Q: What chemical problem does this site pose for a binder?

A: It is a sheet surface, bordered by loops, that mixes acidic side chains with small polar groups and exposed hydrophobic ones. Covering it displaces water, so a binder has to offer buried polar groups new partners. The target is the TRAM domain of tRNA-2-methylthio-N(6)-dimethylallyladenosine synthase from Acinetobacter baumannii. All structures and binding effects here are computed, not measured.

Q: The target sequence is: DAMLGKIERVLIEKVSDQDPNILVGTADNTRLVTFVGDASWVGRFAEIEITEIKTLNLVYGELLN

The starting design, a 94-residue minibinder, is: MSQEEQFDAFERQPIGGLSPAEAAEFRAKFREIRAIYQTIPPEDERVRQRVFLLGMTVKLRILIAKDTASFKRQLPSINRIIERARRVVEEARQ

In silico complex, binder last:
Amino acid sequence: DAMLGKIERVLIEKVSDQDPNILVGTADNTRLVTFVGDASWVGRFAEIEITEIKTLNLVYGELLN
Amino acid sequence: MSQEEQFDAFERQPIGGLSPAEAAEFRAKFREIRAIYQTIPPEDERVRQRVFLLGMTVKLRILIAKDTASFKRQLPSINRIIERARRVVEEARQ
């Protein structure tokens, strides 16, 4: 998958229902991106490195701050 | 659940899909960042939160590694996160 290792601009939409340390956002290509961060990021854009592909529509990332 | 309880919970979880030696190395890395967290006074809430989240990022990298190839890919990134945690603590003391 070409997305692995790339930096994506992600709109951070919510905290995960399952883990308060996990954020969920949407990349420009509509994929959901899951990564660690705190709730203060919700509503903001961030640059996220894609660290693993889980499904066609869901990837893992890491916040680059 | 407290931050310490979250560290404890992951230390009790088996690391699946990896050899015993690979799992032991990942556990050592997780313990390493936990040790950095434990050097931070409880009143330094911003610094503790920042290093705690770096610890949870190490946890996530460990959990997504399911074979030797992914173990090798994640290990350098885990090491960089640990070094970032050290720098966060060092800078906070200045």

Each variant mutates the baseline, the best binder so far. Binder Leu53 rests against target Val36 and Asp38, and binder Arg84 forms a salt bridge with target Glu62. Is mutating Leu53 to Arg and Arg84 to Ile likely to be harmful to binding?

A: Yes, likely very harmful. No reliable bound arrangement emerges. Placing a charge against valine and removing a salt bridge could each be costly.

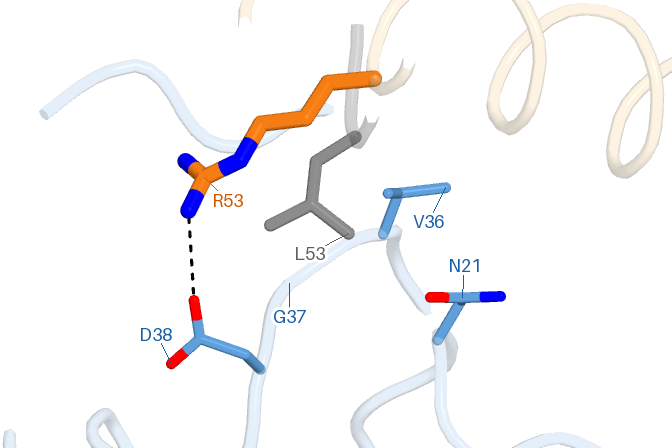
Leu53 to Arg, with the old side chain gray, the new one orange, and target Asn21, Val36, Gly37 and Asp38 blue. These views use one predicted model apiece and draw its polar contacts as dashes; a bond that most other predictions lack is treated as absent in the text.

Q: In binder helix 4, Ser77 has no steady partner and Ile81 lies against target Glu62. Are Ser77 to His and Ile81 to Asn likely to make the binder stickier?

A: Yes, likely much stickier, and this becomes the baseline. His77 meets target Thr51, Asn81 hydrogen bonds to Glu62, and binder Arg61 gains a hydrogen bond to Thr51. An amide plausibly suits a carboxylate better than a hydrocarbon does, though either mutation could drive the gain.

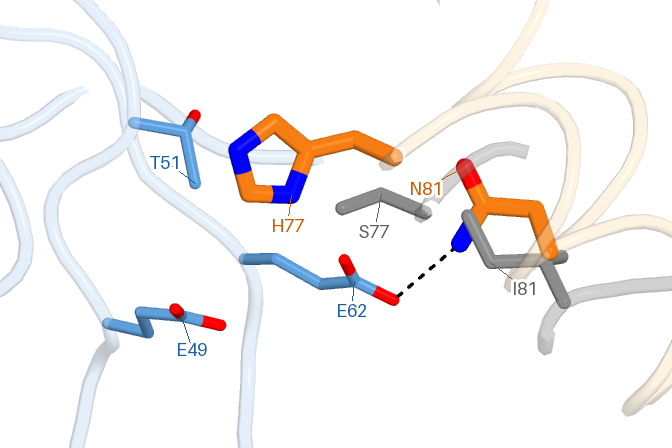
Ser77 to His and Ile81 to Asn, with target Glu49, Thr51 and Glu62.

Q: Binder Leu53 now covers target Val36, Gly37 and Asp38, while binder Arg73 pairs with target Glu52. Is binding enhanced by Leu53 to Phe with Arg73 to Glu?

A: No, it is predicted to be greatly diminished, with no dependable placement of the binder. Glu73 probably repels target Glu52, and the ring may fit poorly.

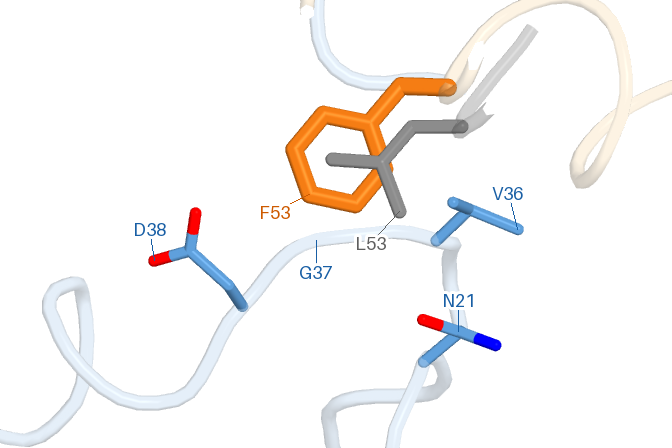
Leu53 to Phe, with target Asn21, Val36, Gly37 and Asp38.

Q: Met56, in binder helix 3, touches target Asn21 and Val36. Would Met56 to Val hurt binding, alongside Arg73 to Lys at the bridge to target Glu52?

A: Yes, it's predicted to hurt badly, leaving the complex uncertain. Both replacements keep the general chemistry but are shorter, so reach may matter.

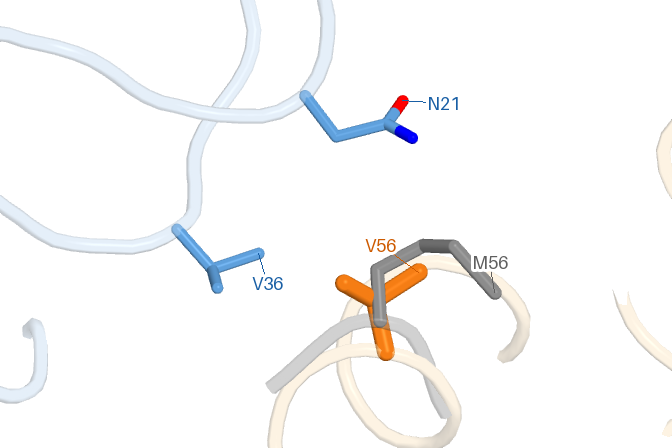
Met56 to Val, with target Asn21 and Val36.

Q: Binder Phe52 leans on target Asn21, and binder Arg84 now hydrogen bonds to the backbone of target Asn65. Are Phe52 to Tyr and Arg84 to Lys likely to be harmful?

A: Yes, likely very harmful. Lys84 keeps the backbone bond and Tyr52 adds a hydrogen bond to Asn21, but binder Gln6 and Arg61 lose theirs to target Asn21 and Thr51, respectively. The new hydroxyl may simply displace an existing partner.

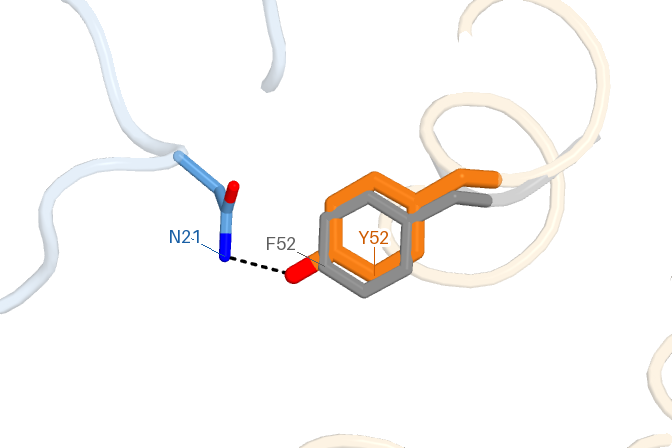
Phe52 to Tyr, with target Asn21.

Q: Binder His77 contacts target Thr51, and binder Asn81 bonds to target Glu62. Are His77 to Asn and Asn81 to Lys likely to make the binder stickier?

A: No, likely far less sticky. Lys81 makes a salt bridge with Glu62, but Asn77 finds no steady partner and binder Leu53 loses target Gly37 and Asp38. The added charge pair apparently cannot offset the lost fit.

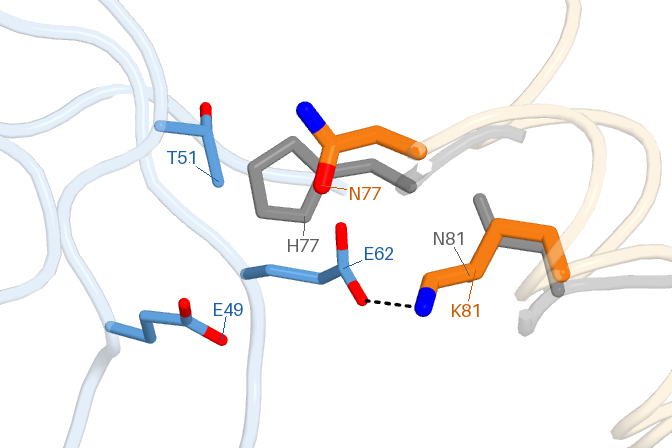
His77 to Asn and Asn81 to Lys, with target Glu49, Thr51 and Glu62.

Q: Binder Arg73 and Gln74 both engage target Glu52, and Gln74 also bonds to the backbone of target Thr51. Is binding enhanced by Arg73 to Leu with Gln74 to Asn?

A: No, it is expected to be sharply diminished. Neither new residue holds a contact. Leucine lacks the charge, and asparagine is probably one carbon too short.

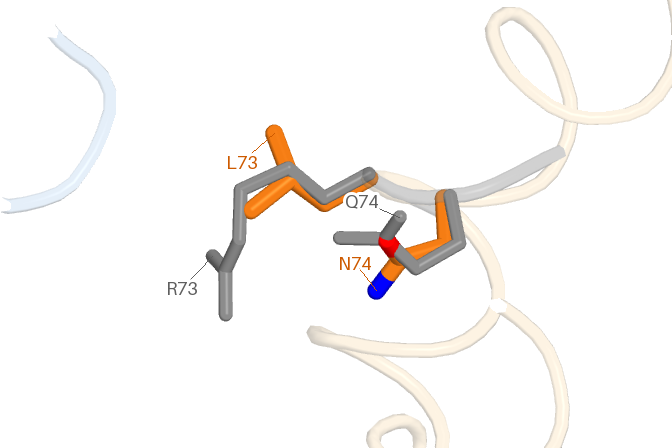
Arg73 to Leu and Gln74 to Asn, with the old binder laid onto the new pose and no target residue close enough to draw.

Q: Binder Lys59 and Arg73 form salt bridges with target Asp19 and Glu52, respectively. Would Lys59 to His and Arg73 to Tyr hurt how the binder sticks?

A: Yes, they're predicted to hurt severely, and no trustworthy complex results. Trading two positive charges for largely neutral rings likely suits this acidic surface poorly.

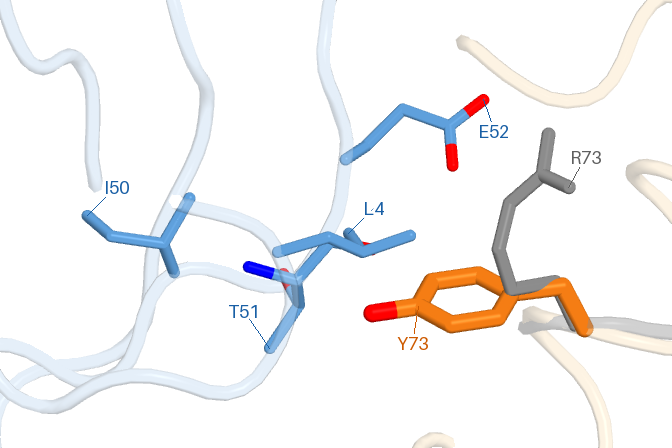
Arg73 to Tyr, with the variant laid onto the earlier design's pose beside target Leu4, Ile50, Thr51 and Glu52.

Q: Binder Gln74 hydrogen bonds to target Thr51 and Glu52, and binder Asn81 to target Glu62. Are Gln74 to Arg and Asn81 to Arg likely to be harmful?

A: Yes, likely very harmful. The binder has no convincing position on the target. The charges are complementary, but arginine may be too bulky where these amides fit.

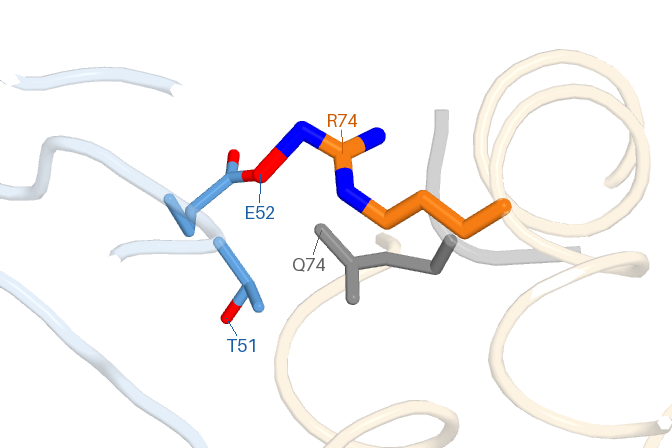
Gln74 to Arg, with target Thr51 and Glu52.

Q: Binder Gln49 only grazes target Asp38, while binder His77 sits against target Thr51. Are Gln49 to Lys and His77 to Ser likely to make the binder stickier?

A: No, likely less sticky. Lys49 pairs with Asp38, but Ser77 merely brushes target Glu49, and binder Lys59 loses its bridge to target Asp19. Uncovering Thr51 may contribute to the decline.

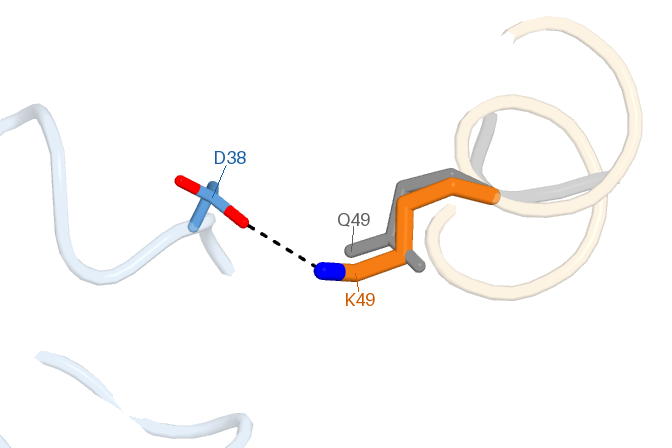
Gln49 to Lys, with target Asp38.

Q: Binder Arg61 bonds to target Thr51 and pairs with target Glu62, and binder Ile64 rests on target Glu52 and Tyr60. Is binding enhanced by Arg61 to Tyr with Ile64 to Tyr?

A: No, predicted binding is greatly diminished. Tyr61 hydrogen bonds to both old partners without the salt bridge, and Tyr64 keeps only Tyr60. Binder Gln74 also loses its bond to Thr51, suggesting that the rings disturb the neighboring fit.

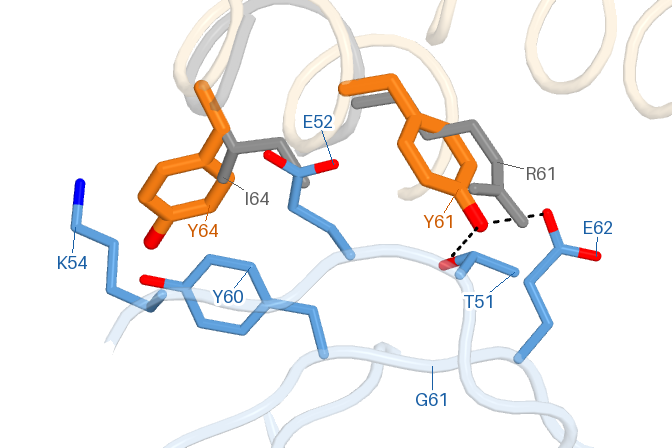
Arg61 to Tyr and Ile64 to Tyr, with target Thr51, Glu52, Lys54, Tyr60 and Glu62.

Q: Would Met56 to Thr and Arg73 to Gly hurt, given that the methionine covers target Asn21 and Val36 and the arginine pairs with target Glu52?

A: Yes, they're predicted to hurt a great deal, with the bound arrangement unresolved. Threonine offers less hydrophobic surface, while glycine gives up the charge and may loosen helix 4.

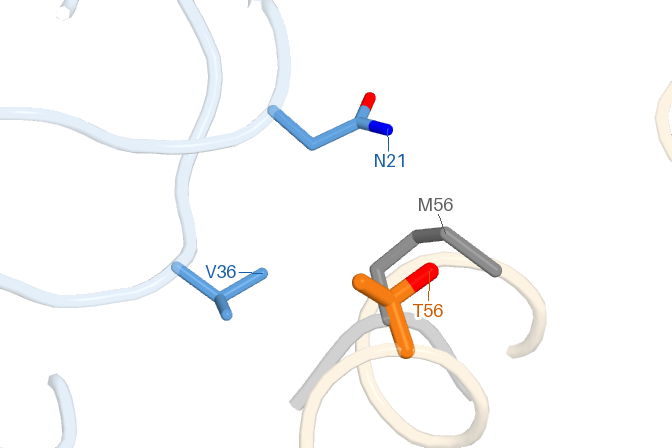
Met56 to Thr, with target Asn21 and Val36.

Q: Binder Gln74 bonds to target Thr51 and Glu52, and binder Arg80 bridges target Glu49 and Glu62. Are Gln74 to Asn and Arg80 to Asn likely to be harmful?

A: Yes, likely very harmful. Neither asparagine keeps a steady contact, presumably for lack of reach. Binder Arg61 picks up Glu49, but that seems insufficient.

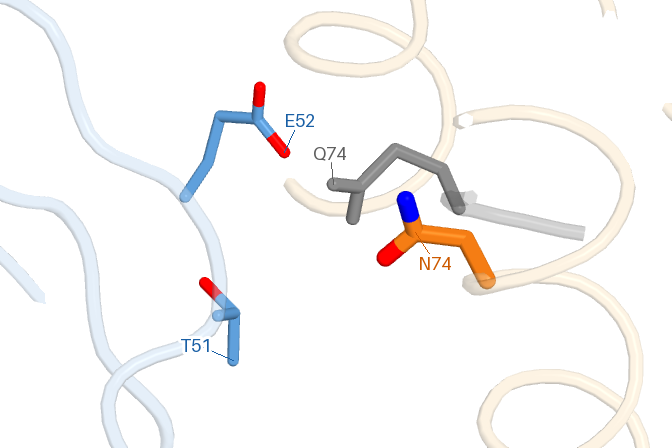
Gln74 to Asn, with target Thr51 and Glu52.

Q: Binder Phe52 touches target Asn21, and binder Leu53 spans target Val36 through Asp38. Are Phe52 to Ile and Leu53 to Met likely to make the binder stickier?

A: No, likely far less sticky. The complex is too uncertain to supply contacts. Both positions stay hydrophobic, so shape, perhaps that of the flat ring, may matter.

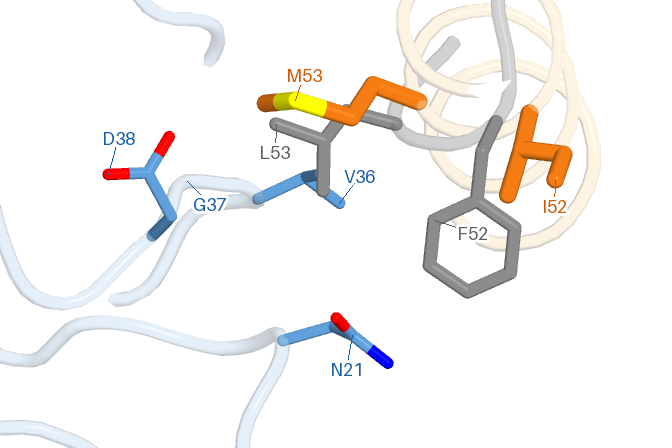
Phe52 to Ile and Leu53 to Met, with target Asn21, Val36, Gly37 and Asp38.

Q: Is binding enhanced by Leu53 to Met, over that same stretch, together with Arg61 to Gln, where the arginine engages target Thr51 and Glu62?

A: Yes, it is predicted to be enhanced, and both mutations enter the baseline. Met53 lies on target Gly37 and Asp38, and Gln61 hydrogen bonds to Glu62. Binder Leu60 now reaches target Phe35, and binder Ser70 bonds to target Glu52, so the gain may reflect a resettled interface. Since Met53 is tolerated here, Ile52 looks the likelier problem in the previous variant.

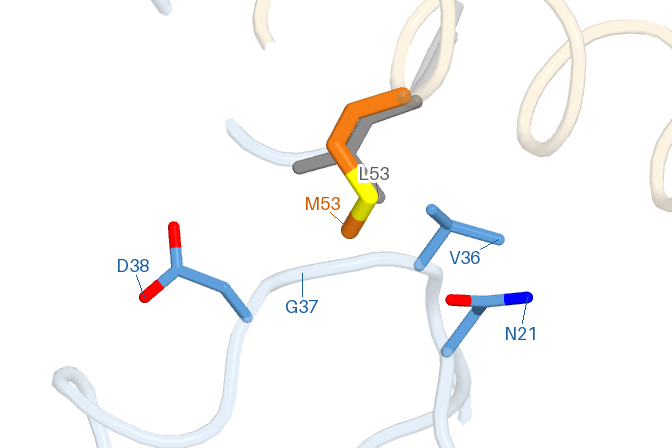
Leu53 to Met, with target Asn21, Val36, Gly37 and Asp38.

Q: Binder Met56 still meets target Asn21 and Val36, and binder Arg73 now touches target Leu4 as well as Glu52. Would Met56 to Ile and Arg73 to Gly hurt?

A: Yes, they're predicted to hurt badly. Ile56 keeps both partners, whereas Gly73 keeps neither. The lost salt bridge is a plausible cause, although isoleucine could also contribute.

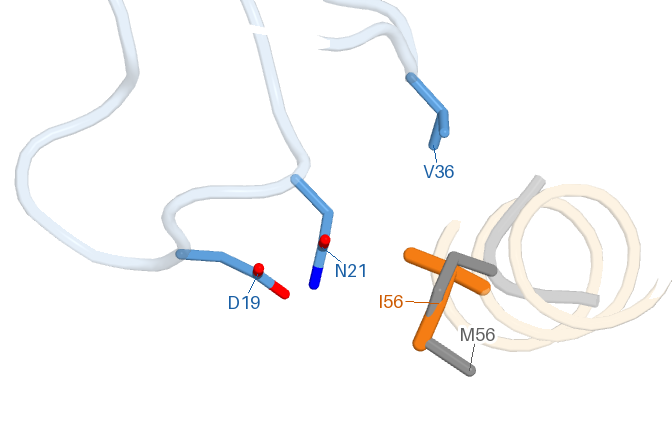
Met56 to Ile, with target Asp19, Asn21 and Val36.

Q: With binder His77 against target Thr51 and binder Asn81 bonded to target Glu62, are His77 to Arg and Asn81 to Val likely to be harmful?

A: Yes, likely harmful. Arg77 retains Thr51 and adds a salt bridge to target Glu49, but Val81 hardly reaches Glu62. Losing that hydrogen bond probably outweighs the new pairing.

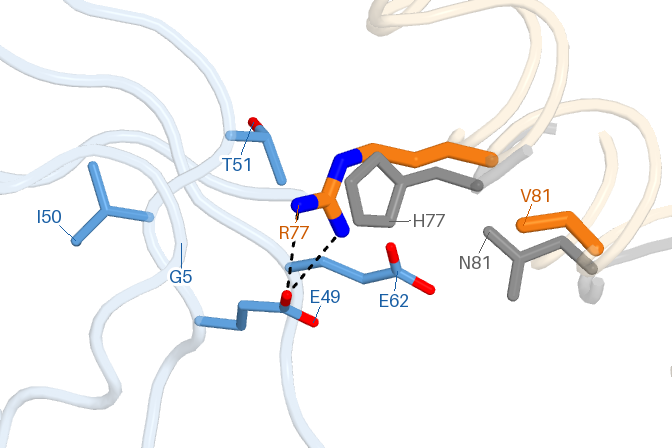
His77 to Arg and Asn81 to Val, with target Glu49, Thr51 and Glu62.

Q: Binder Met56 contacts target Asn21 and Val36, while binder Arg93 has no steady target partner. Are Met56 to Ile and Arg93 to Lys likely to make the binder stickier?

A: No, likely much less sticky. Ile56 touches the same residues, Lys93 stays unengaged, and binder Leu60 loses target Phe35. The contacts don't explain so large a drop, though a branched side chain at 56 may fit less well than flexible methionine.

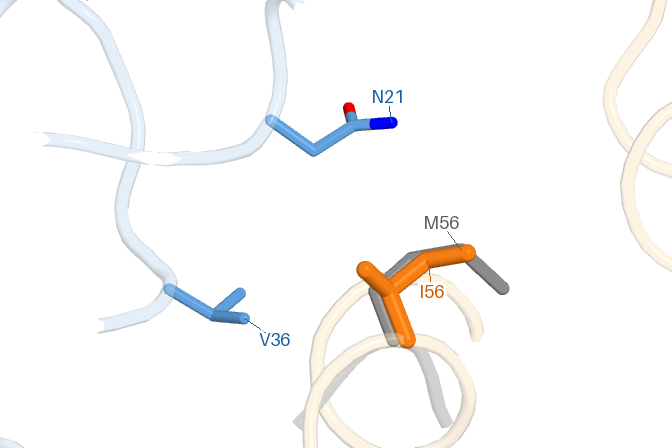
Met56 to Ile, with target Asn21 and Val36.

Q: Binder Gln61 bonds to target Glu62, and Lys66, in a binder loop, has no lasting contact. Is binding enhanced by Gln61 to Arg with Lys66 to Thr?

A: Yes, it is predicted to be enhanced, making this the baseline. Arg61 regains its salt bridge to Glu62 and its hydrogen bond to target Thr51. Thr66 and the backbone of binder Ile64 both hydrogen bond to target Lys54. Removing a like charge may let that lysine approach, though the two mutations' effects cannot be separated.

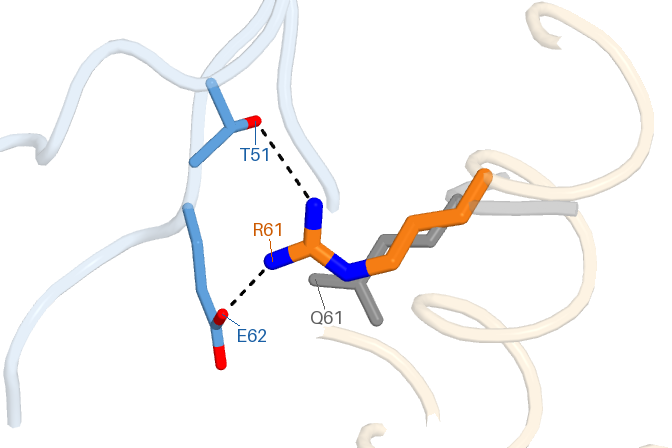
Gln61 to Arg, with target Thr51 and Glu62.

Q: Which design ranks best overall?

A: This baseline, which is predicted to bind far better than the start. It carries Leu53 to Met, Lys66 to Thr, Ser77 to His and Ile81 to Asn, with position 61 back at arginine.

Its sequence is: MSQEEQFDAFERQPIGGLSPAEAAEFRAKFREIRAIYQTIPPEDERVRQRVFMLGMTVKLRILIATDTASFKRQLPHINRNIERARRVVEEARQ

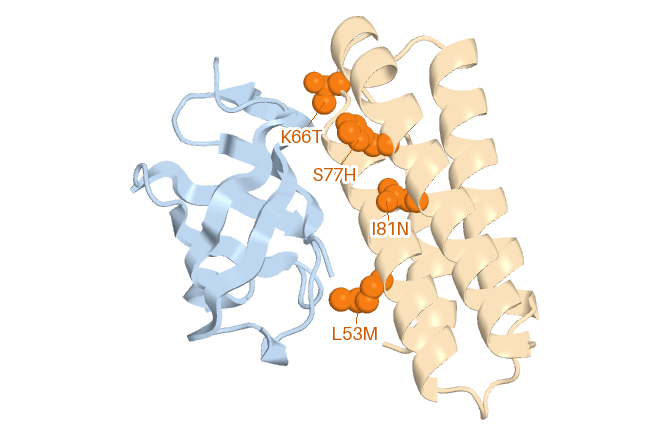
The final complex, with the target pale blue, the binder pale orange and side chains that differ from the start as orange spheres.

Q: What does this target want from a binder?

A: The predictions favor a hydrophobic face on binder helix 3. Phe52 and Met56 cover target Asn21, Met53 and Met56 meet target Val36, and Leu60 and Ile64 lie against target Tyr60.

Around that face, they favor long, positive side chains opposite the acids: binder Lys59, Arg61, Arg73 and Arg80 pair with target Asp19, Glu62, Glu52 and Glu49, respectively, although glutamine is also workable at 61. Polar groups of suitable length complete the fit, with binder Gln74 and His77 at target Thr51, binder Asn81 at target Glu62, and binder Thr66 at target Lys54.

They disfavor variants that replace binder Phe52 or Arg73, put a branched residue at 56, shorten Gln74, or place rings at both 61 and 64. A new salt bridge also fares poorly when it comes at the cost of an existing contact. Because the mutations come in pairs, these preferences for individual positions remain inferences.